Designing a minibinder against a Bacteroides glycosyltransferase

The surface covered by the binder lay mostly near the C-terminal end of the target, a Bacteroides glycosyltransferase whose sequence here may represent a single domain. It comprised the last helix, the short loop leading into it and parts of neighbouring helices. The binder was a 65-residue protein with three helices and a long loop between the second and third.

Target: NKFSNVYPTIIFIGRLEPKKQLHNILTAIYLLKKRQVNLNCVFIGNGSDKELLMKKAQELKIDKQVWFYGACYDEKQIAQLIFNADLCLSPGNVGLTSIHALSFGTPVITHNNFSHQMPEFEAIIKGVNGDFFKENDIEDMVTTTKNWFQNHPDKNAELIAHCYKIIDSKYNPYYQISIIKQALKQC

Starting binder: MKKLREMQDDFKKKLKEESPNMTREEVIKFIRDHEKKMEEQPHYYTRGSSIPNLSAESLLKIINR

Predicted structure:
């Protein structure tokens, strides 16, 4: 089910549940298409919203731009899918998906209500390896996504390196052990 | 590697759930035991097995509660 076009590809990985607000990805693709910006989307996962999302994609006439991959438990295959995507978009809370996407060179956009987010949102550095939009604001999400692709028309080596940098410096066992030791020294 | 990720996740959950019923010394020992377990694991880290973040500030708040 690979796309026959060369549009940039958005990826979402996780359970397809209402809390993830994935219908907003479809709305964003639709609105951007009407504004002459064409994007593809890959959903990796299963969940209660899958059928509703498929129906909405058909109703919005963007079904040829949306791939419902299904669940994937093969880490090498997931890595390939993430690396080949241009952007990971999480309308709801992003959680561990942020460090997962960055680990395979893919920038992340999610909402800016940080009190609702798990701490891993901190891996995202605005303008460097991702961006944030106002929570529950579909127009801000659309604008943020559009501006991202305007400023990063392709996923080049510099962008990929920015994604890797935060993971290699902070989200690894060596750094995490040092943080624990630092805390214990202050006792 | 998934094992280190799971260890860190489990540690964060247990610390949150059990620390209210621990003395300061018990919390410090629990944290120290976790640090030692992490050091004893193989160092076959890859980017695909990235580890959730801990913060020194959060640990100190629990220790000094």
């Amino acid at each position: 089910n690979k796309f026959s076009n060369v549009y940039p590809t958005i990826i979402f990985i996780g359970r397809l549940e209402p809390k993830k607000q994935l219908h907003n990805i479809l709305t964003a693709i639709y609105l951007l298409k009407k504004r002459q910006v064409n994007l593809n989307c890959v959903f990796i996962g299963n969940g209660s919203d899958k059928e509703l999302l498929m129906k909405k994609a058909q109703e919005l006439k963007i079904d040829k731009q949306v791939w419902f991959y299904g669940a994937c438990y093969d880490e090498k295959q997931i890595a390939q899918l993430i690396f080949n995507a241009d952007l990971c978009l999480s309308p709801g809370n992003v959680g561990l998906t942020s460090i997962h996407a960055l680990s395979f060179g893919t920038p992340v956009i999610t909402h800016n209500n940080f009190s609702h987010q798990m701490p891993e949102f901190e891996a995202i550095i605005k303008g460097v390896n991702g961006d944030f939009f106002k929570e529950n604001d579909i127009e801000d999400m659309v604008t943020t996504t559009k501006n991202w692709f305007q400023n990063h028309p392709d996923k080049n080596a510099e962008l990929i390196a920015h994604c890797y940098k935060i993971i290699d410096s902070k989200y690894n066992p060596y750094y995490q052990i040092s943080i624990i030791k630092q805390a214990l020294k202050q006792c | 590697m998934k094992k280190l990720r799971e260890m860190q996740d489990d540690f964060k959950k247990k610390l949150k759930e059990e620390s209210p019923n621990m003395t300061r010394e018990e919390v410090i020992k629990f944290i120290r035991d976790h640090e030692k377990k992490m050091e004893e694991q193989p160092h076959y880290y890859t980017r695909g097995s990235s580890i959730p973040n801990l913060s020194a500030e959060s640990l100190l708040k629990i220790i000094n509660r």

All structures and outcomes below came from a structural model, and remain plausible but untested predictions. Each candidate was made from the best design so far, called the template, and compared with it. Residues numbered up to 65 belong to the binder, and all those with higher numbers belong to the target.

At the start, binder helices 2 and 3 lay against the target's last helix, around I177, I180, A183 and L184. The long loop ran past target Y171 and reached toward S103 and D168, while helix 1 touched P173, Q176 and E120.

The first candidate, M38L in helix 2, ranked worse. The methionine had packed against target I177, and with leucine the model could not place the binder reliably. A shorter, branched side chain may have fitted less easily here than flexible methionine.

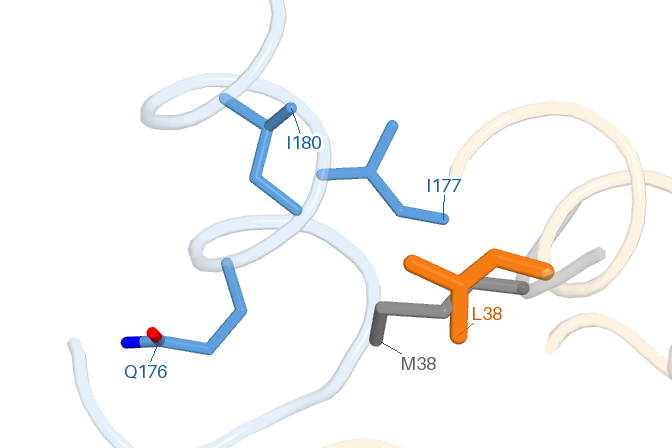
M38L, laid onto the template's pose, near target Q176, I177 and I180, with the old side chain gray, the new one orange and target residues blue. Throughout, dashed lines are the polar contacts of just the one model drawn; the text follows the consensus of the predictions, so the two can differ.

With E35L, also in helix 2, predicted affinity increased. The glutamate had rested on target I177, I180 and K181, and leucine kept the same partners. Two isoleucines and the hydrocarbon stem of a lysine form a greasy patch, which probably suited leucine better than a carboxylate that is costly to shield from water. This candidate became the template.

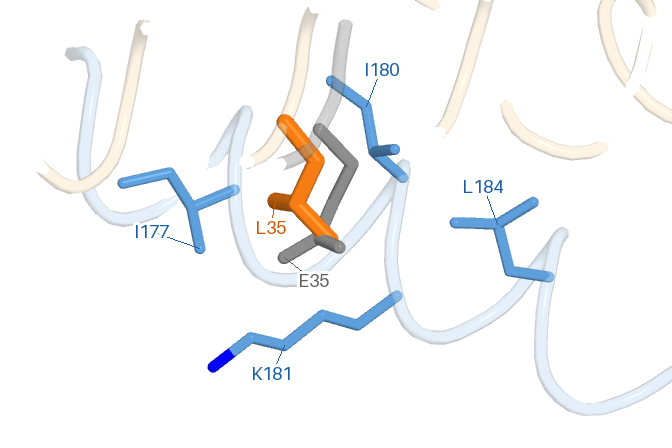
E35L beside target I177, I180, K181 and L184.

R32G+R47H+L54V came out far behind in the prediction, and no dependable binding mode was found. In the template, R32 of helix 2 had leaned on target L184. In the loop, R47 had formed a salt bridge with D168 and touched S103, Y164 and I167, while L54 had covered I180. Glycine tends to weaken a helix, and histidine lacks arginine's reach and steady charge, but the loss could not be assigned to any one edit.

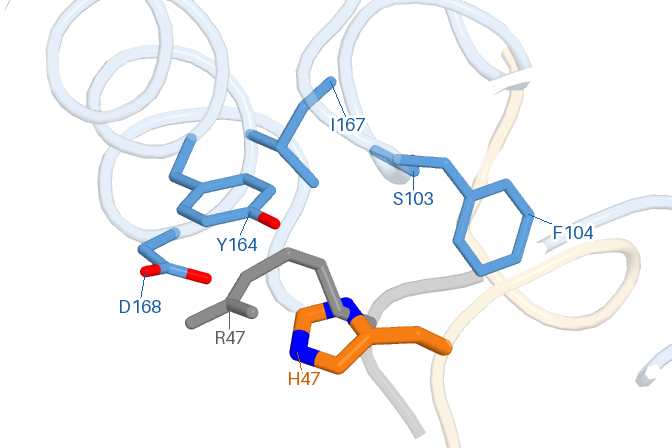
R47H with target S103, F104, Y164, I167 and D168.

Computed binding went down sharply with L59H. This leucine in helix 3 had sat on target I180 and A183, and the histidine variant had no well-defined position on the target. Those two nonpolar side chains offer no hydrogen-bond partner to an imidazole ring, which was a likely part of the cost.

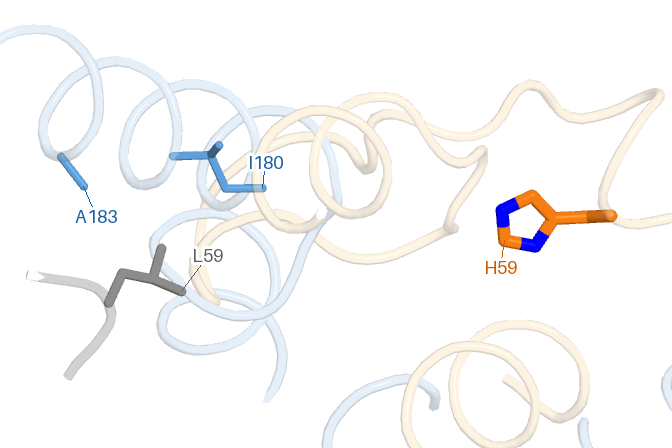
L59H, laid onto the template's pose, next to target I180 and A183.

L54V on its own ranked better. Like leucine, valine packed on target I180 and kept a backbone hydrogen bond to Q176. The differences lay next door: binder N53 traded its hydrogen bond to Q176 for one to the backbone of K170 and now packed against Q176, while I51 lost touch with N172. The smaller side chain may have let the loop settle differently. L54V joined the template, and its success cast suspicion on R32G and R47H in the earlier triple edit.

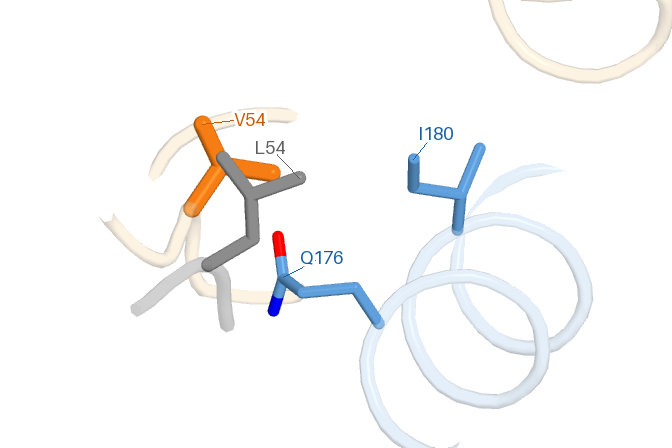
L54V alongside target Q176 and I180.

The loop edit N53L was predicted to be damaging. Leucine still lay against target Y171 and Q176, but could not make asparagine's hydrogen bond to the K170 backbone. It apparently gave up a polar contact without reaching any new surface in return.

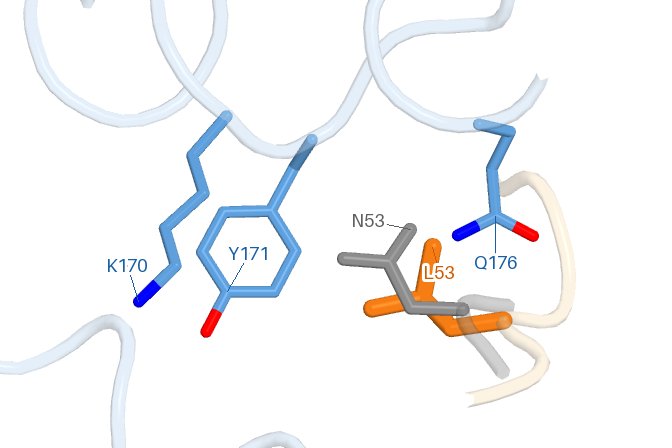
N53L among target K170, Y171 and Q176.

For L59F, predicted affinity decreased greatly. Phenylalanine kept the contact with target I180 but lost A183. Binder L35 and E39 also came away from I177, and R47 lost its backbone hydrogen bond to S103. New contacts from helix 1 did not compensate. The ring seemed to have shifted the whole binder, and together with L59H this suggested that the site needed leucine's size and shape as well as a nonpolar surface.

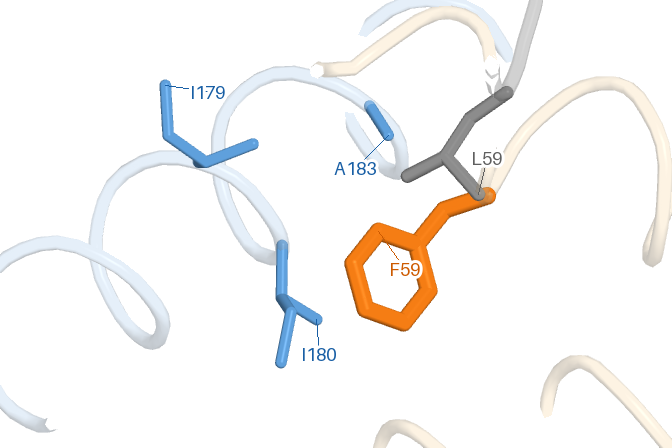
L59F facing target I179, I180 and A183.

G48D, in the loop, was predicted to be tolerated, leaving the ranking about level. Glycine had only grazed target H100, S103 and F104. Aspartate packed on F104 but brought its negative charge near target E75. Elsewhere, binder R5 gained contacts around L96 and N53 lost its bond to K170. Gains and losses may have cancelled, and the edit was not kept.

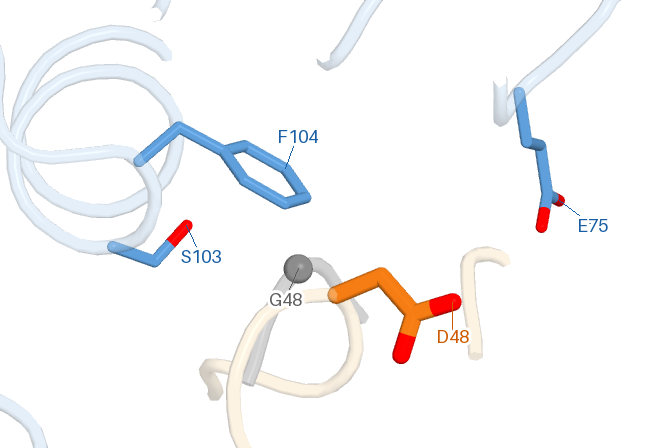
G48D near target E75, S103 and F104.

I51L left computed binding essentially unchanged. Isoleucine in this loop position had packed on target P173, and leucine touched N172 and Q176 as well. The wider contact brought no evident benefit, so either aliphatic shape seemed to serve, and the template kept isoleucine.

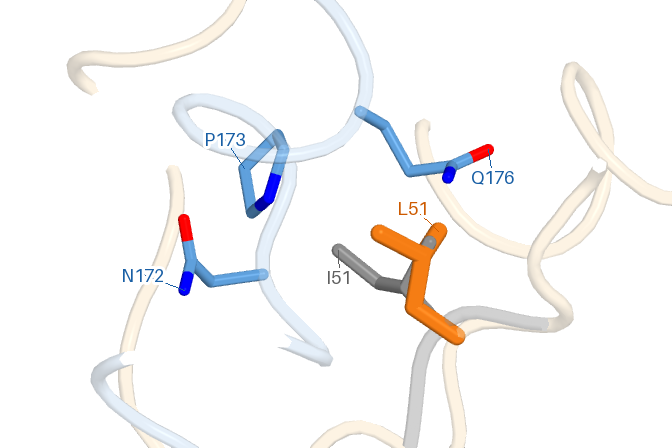
I51L against target N172, P173 and Q176.

The candidate carrying H34Y in helix 2 ranked worse. Histidine had scarcely reached target I180, whereas tyrosine packed against it. However, binder I51 left P173, and N53 lost both its bond to K170 and its packing on Q176. The larger ring may have won its own contact by displacing the loop.

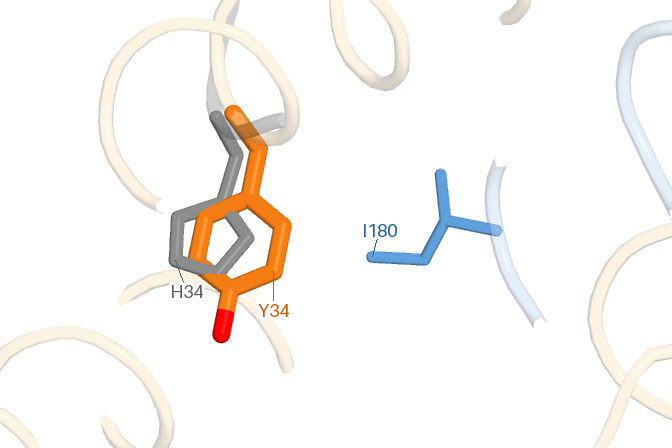
H34Y next to target I180.

L35Q+R47K+V54F was predicted to be severely damaging, and the model settled on no convincing complex. Glutamine put a polar group back on the patch around target I177 and I180. Lysine kept the positive charge facing D168 but lacked arginine's broad, flat tip, and phenylalanine added bulk over I180 where a smaller residue had helped. Each was a plausible liability, and their effects could not be separated.

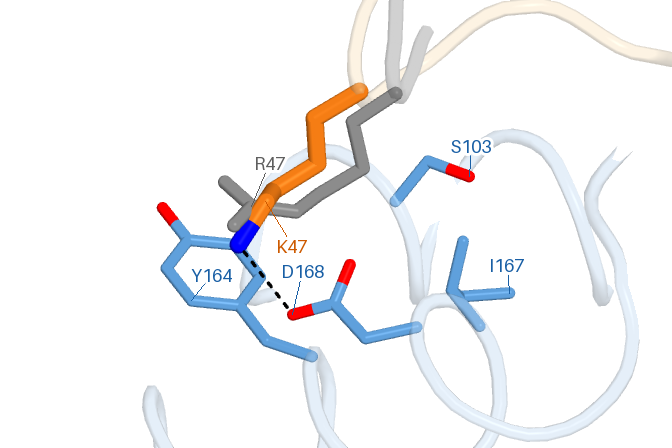
R47K with target S103, Y164, I167 and D168.

S50A came out ahead in the prediction. In the template, this loop serine had only brushed target L96, I99 and H100, whereas alanine packed on I99 and I167. A methyl group probably suited these isoleucines better than a hydroxyl. Binder R5 and D9 also gained contacts at L96, while Y45 left P173 and N53 lost its bond to K170, showing that this bond was dispensable. S50A was carried forward.

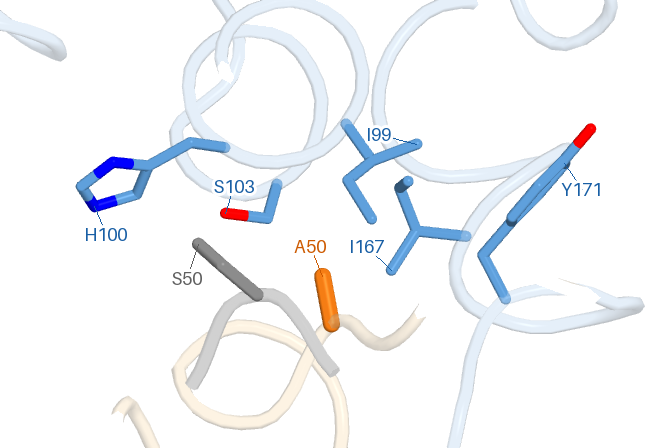
S50A among target I99, H100, S103, I167 and Y171.

When L4P was introduced in helix 1, computed binding went down. Leucine had packed on target P173, and proline made no lasting contact with the target. Binder H43 also lost its packing on Y174, although M38 and Y45 picked up contacts nearby. Proline has a short reach and cannot donate a backbone hydrogen bond, so it may also have loosened the start of the helix.

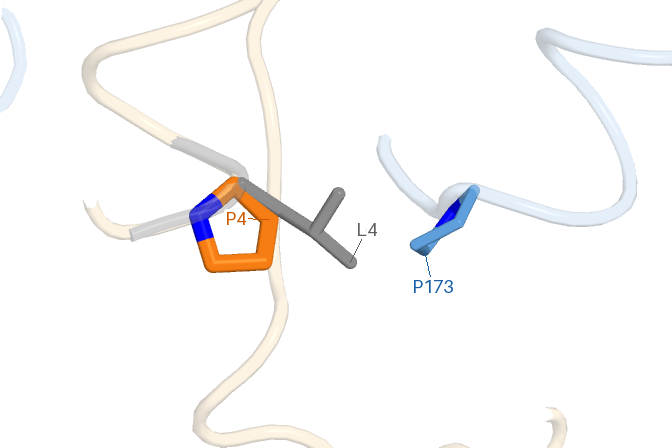
L4P beside target P173.

The combination L4P+P42K+N53I was predicted to be advantageous. P4 still hardly met target P173. At the end of helix 2, where P42 had made no stable contact, lysine packed on Y174 and I177 and formed a backbone hydrogen bond to Y174. In the loop, isoleucine gave up asparagine's hydrogen bond to Q176, which had returned in this template, but kept the packing on K170, Y171 and Q176 and added Y175. Binder M38 also spread onto P173 and Q176. Since L4P alone had hurt, the gain probably came from one or both of its companions. All three edits entered the template.

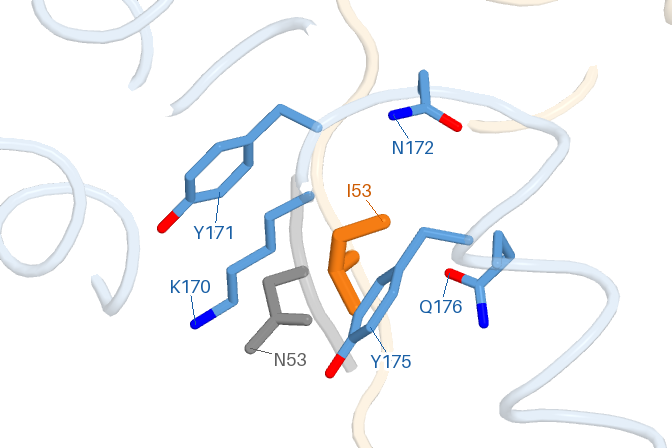
N53I with target K170, Y171, N172, Y175 and Q176.

M38L, tried on this newer template, ranked about the same. Methionine had covered target P173, Q176 and I177. Leucine kept the latter two, and binder R32 slipped off L184. The contacts did not explain why an edit that had once hurt was now neutral, though the added hold nearby may have made this position less critical. Methionine stayed.

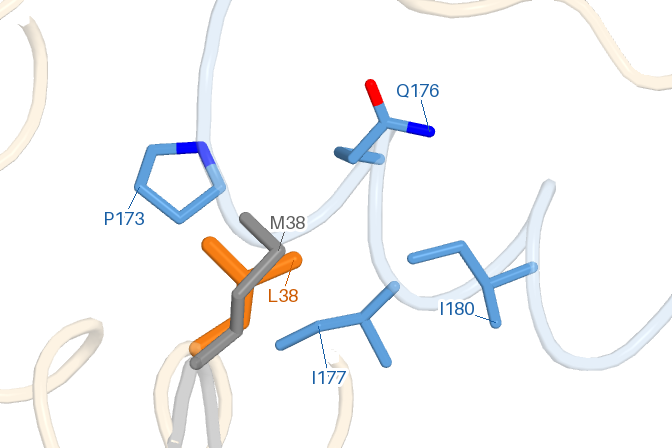
M38L near target P173, Q176, I177 and I180.

With R47E in the loop, predicted affinity decreased steeply. Arginine had stretched across target S103, Y164 and I167 to pair with D168. Glutamate lost all of this and merely skimmed F104, presumably being both too short for the packing and repelled by the aspartate. This single edit showed the importance of a position that had previously been changed only alongside others.

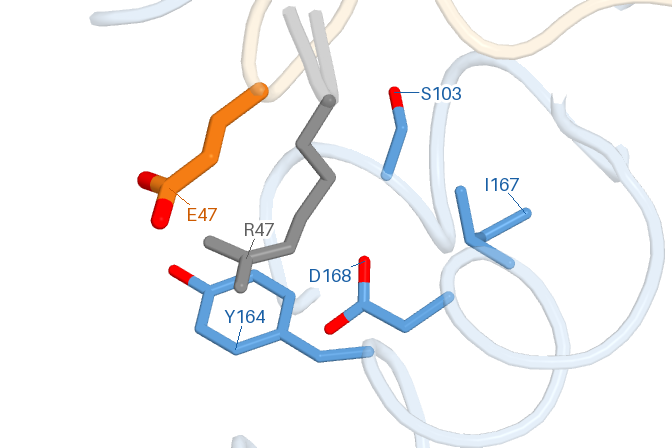
R47E facing target S103, Y164, I167 and D168.

I53T came out behind in the prediction. Threonine stayed on target Y171 and Q176 but lost isoleucine's contacts with K170 and Y175, and small gains by binder K42, R47 and A56 did not make up for it. Both residues branch at the beta carbon, so isoleucine's greater length and nonpolar surface were the likely advantage.

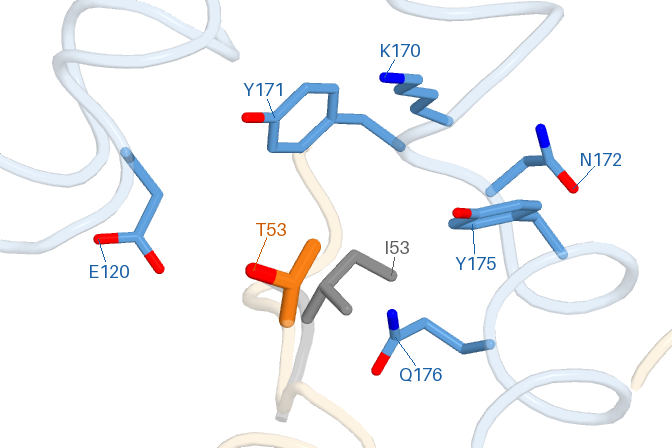
I53T with target E120, K170, Y171, N172, Y175 and Q176.

The candidate I28V+A50V+I53L ranked worse. In helix 2, the shorter V28 largely withdrew from target C187. In the loop, V50 kept I99 but exchanged I167 for L96 and H100, while L53 retained all of isoleucine's partners. Binder I51 lost its backbone hydrogen bond with Y171, R47 left I167, and Q8 stopped packing on Q176. Valine at 50 may have nudged the loop out of place, but no edit was isolated.

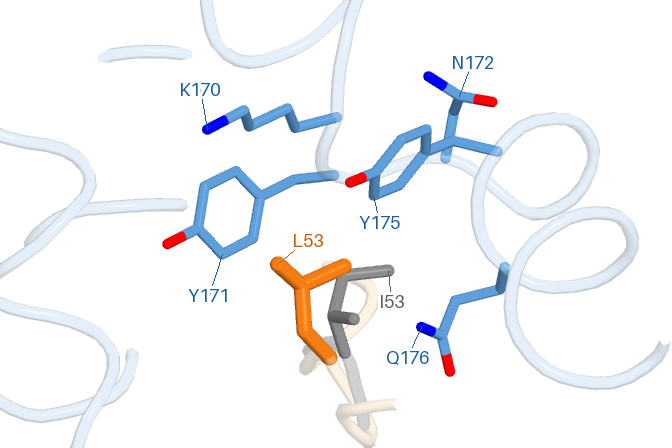
I53L among target K170, Y171, N172, Y175 and Q176.

The best design overall was the template reached with L4P+P42K+N53I. It carried L4P+E35L+P42K+S50A+N53I+L54V relative to the start, ranked far better than that design, and had a confidently modelled interface.

Final binder: MKKPREMQDDFKKKLKEESPNMTREEVIKFIRDHLKKMEEQKHYYTRGSAIPIVSAESLLKIINR

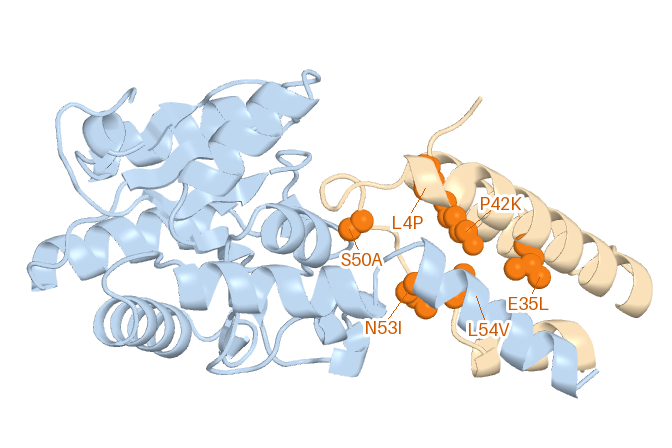
The whole final complex, with the target pale blue, the binder pale orange and side chains that differ from the start shown as orange spheres.

Taken together, the predictions favored aliphatic side chains of fitting size along the target's last helix, with leucine at binder position 35 over I177, I180 and K181, and leucine at 59 over I180 and A183. In the loop they favored arginine at 47 opposite D168, alanine at 50 against I99 and I167, isoleucine at 53 against Y171 and Y175, and valine at 54, whose backbone bonded to Q176. Lysine at 42 covered Y174, although its own contribution was never isolated. Positions 48 and 51 accepted the substitutions tried, and 38 did so only in the later template.

The predictions argued against a negative charge facing target D168, aromatic rings at binder positions 34 and 59 near I180, and glutamate at 35. They also disfavored threonine at 53, and leucine there as a lone replacement for asparagine, so nonpolar character alone was not enough. Proline at 4 was unfavorable by itself, despite its presence in the best design.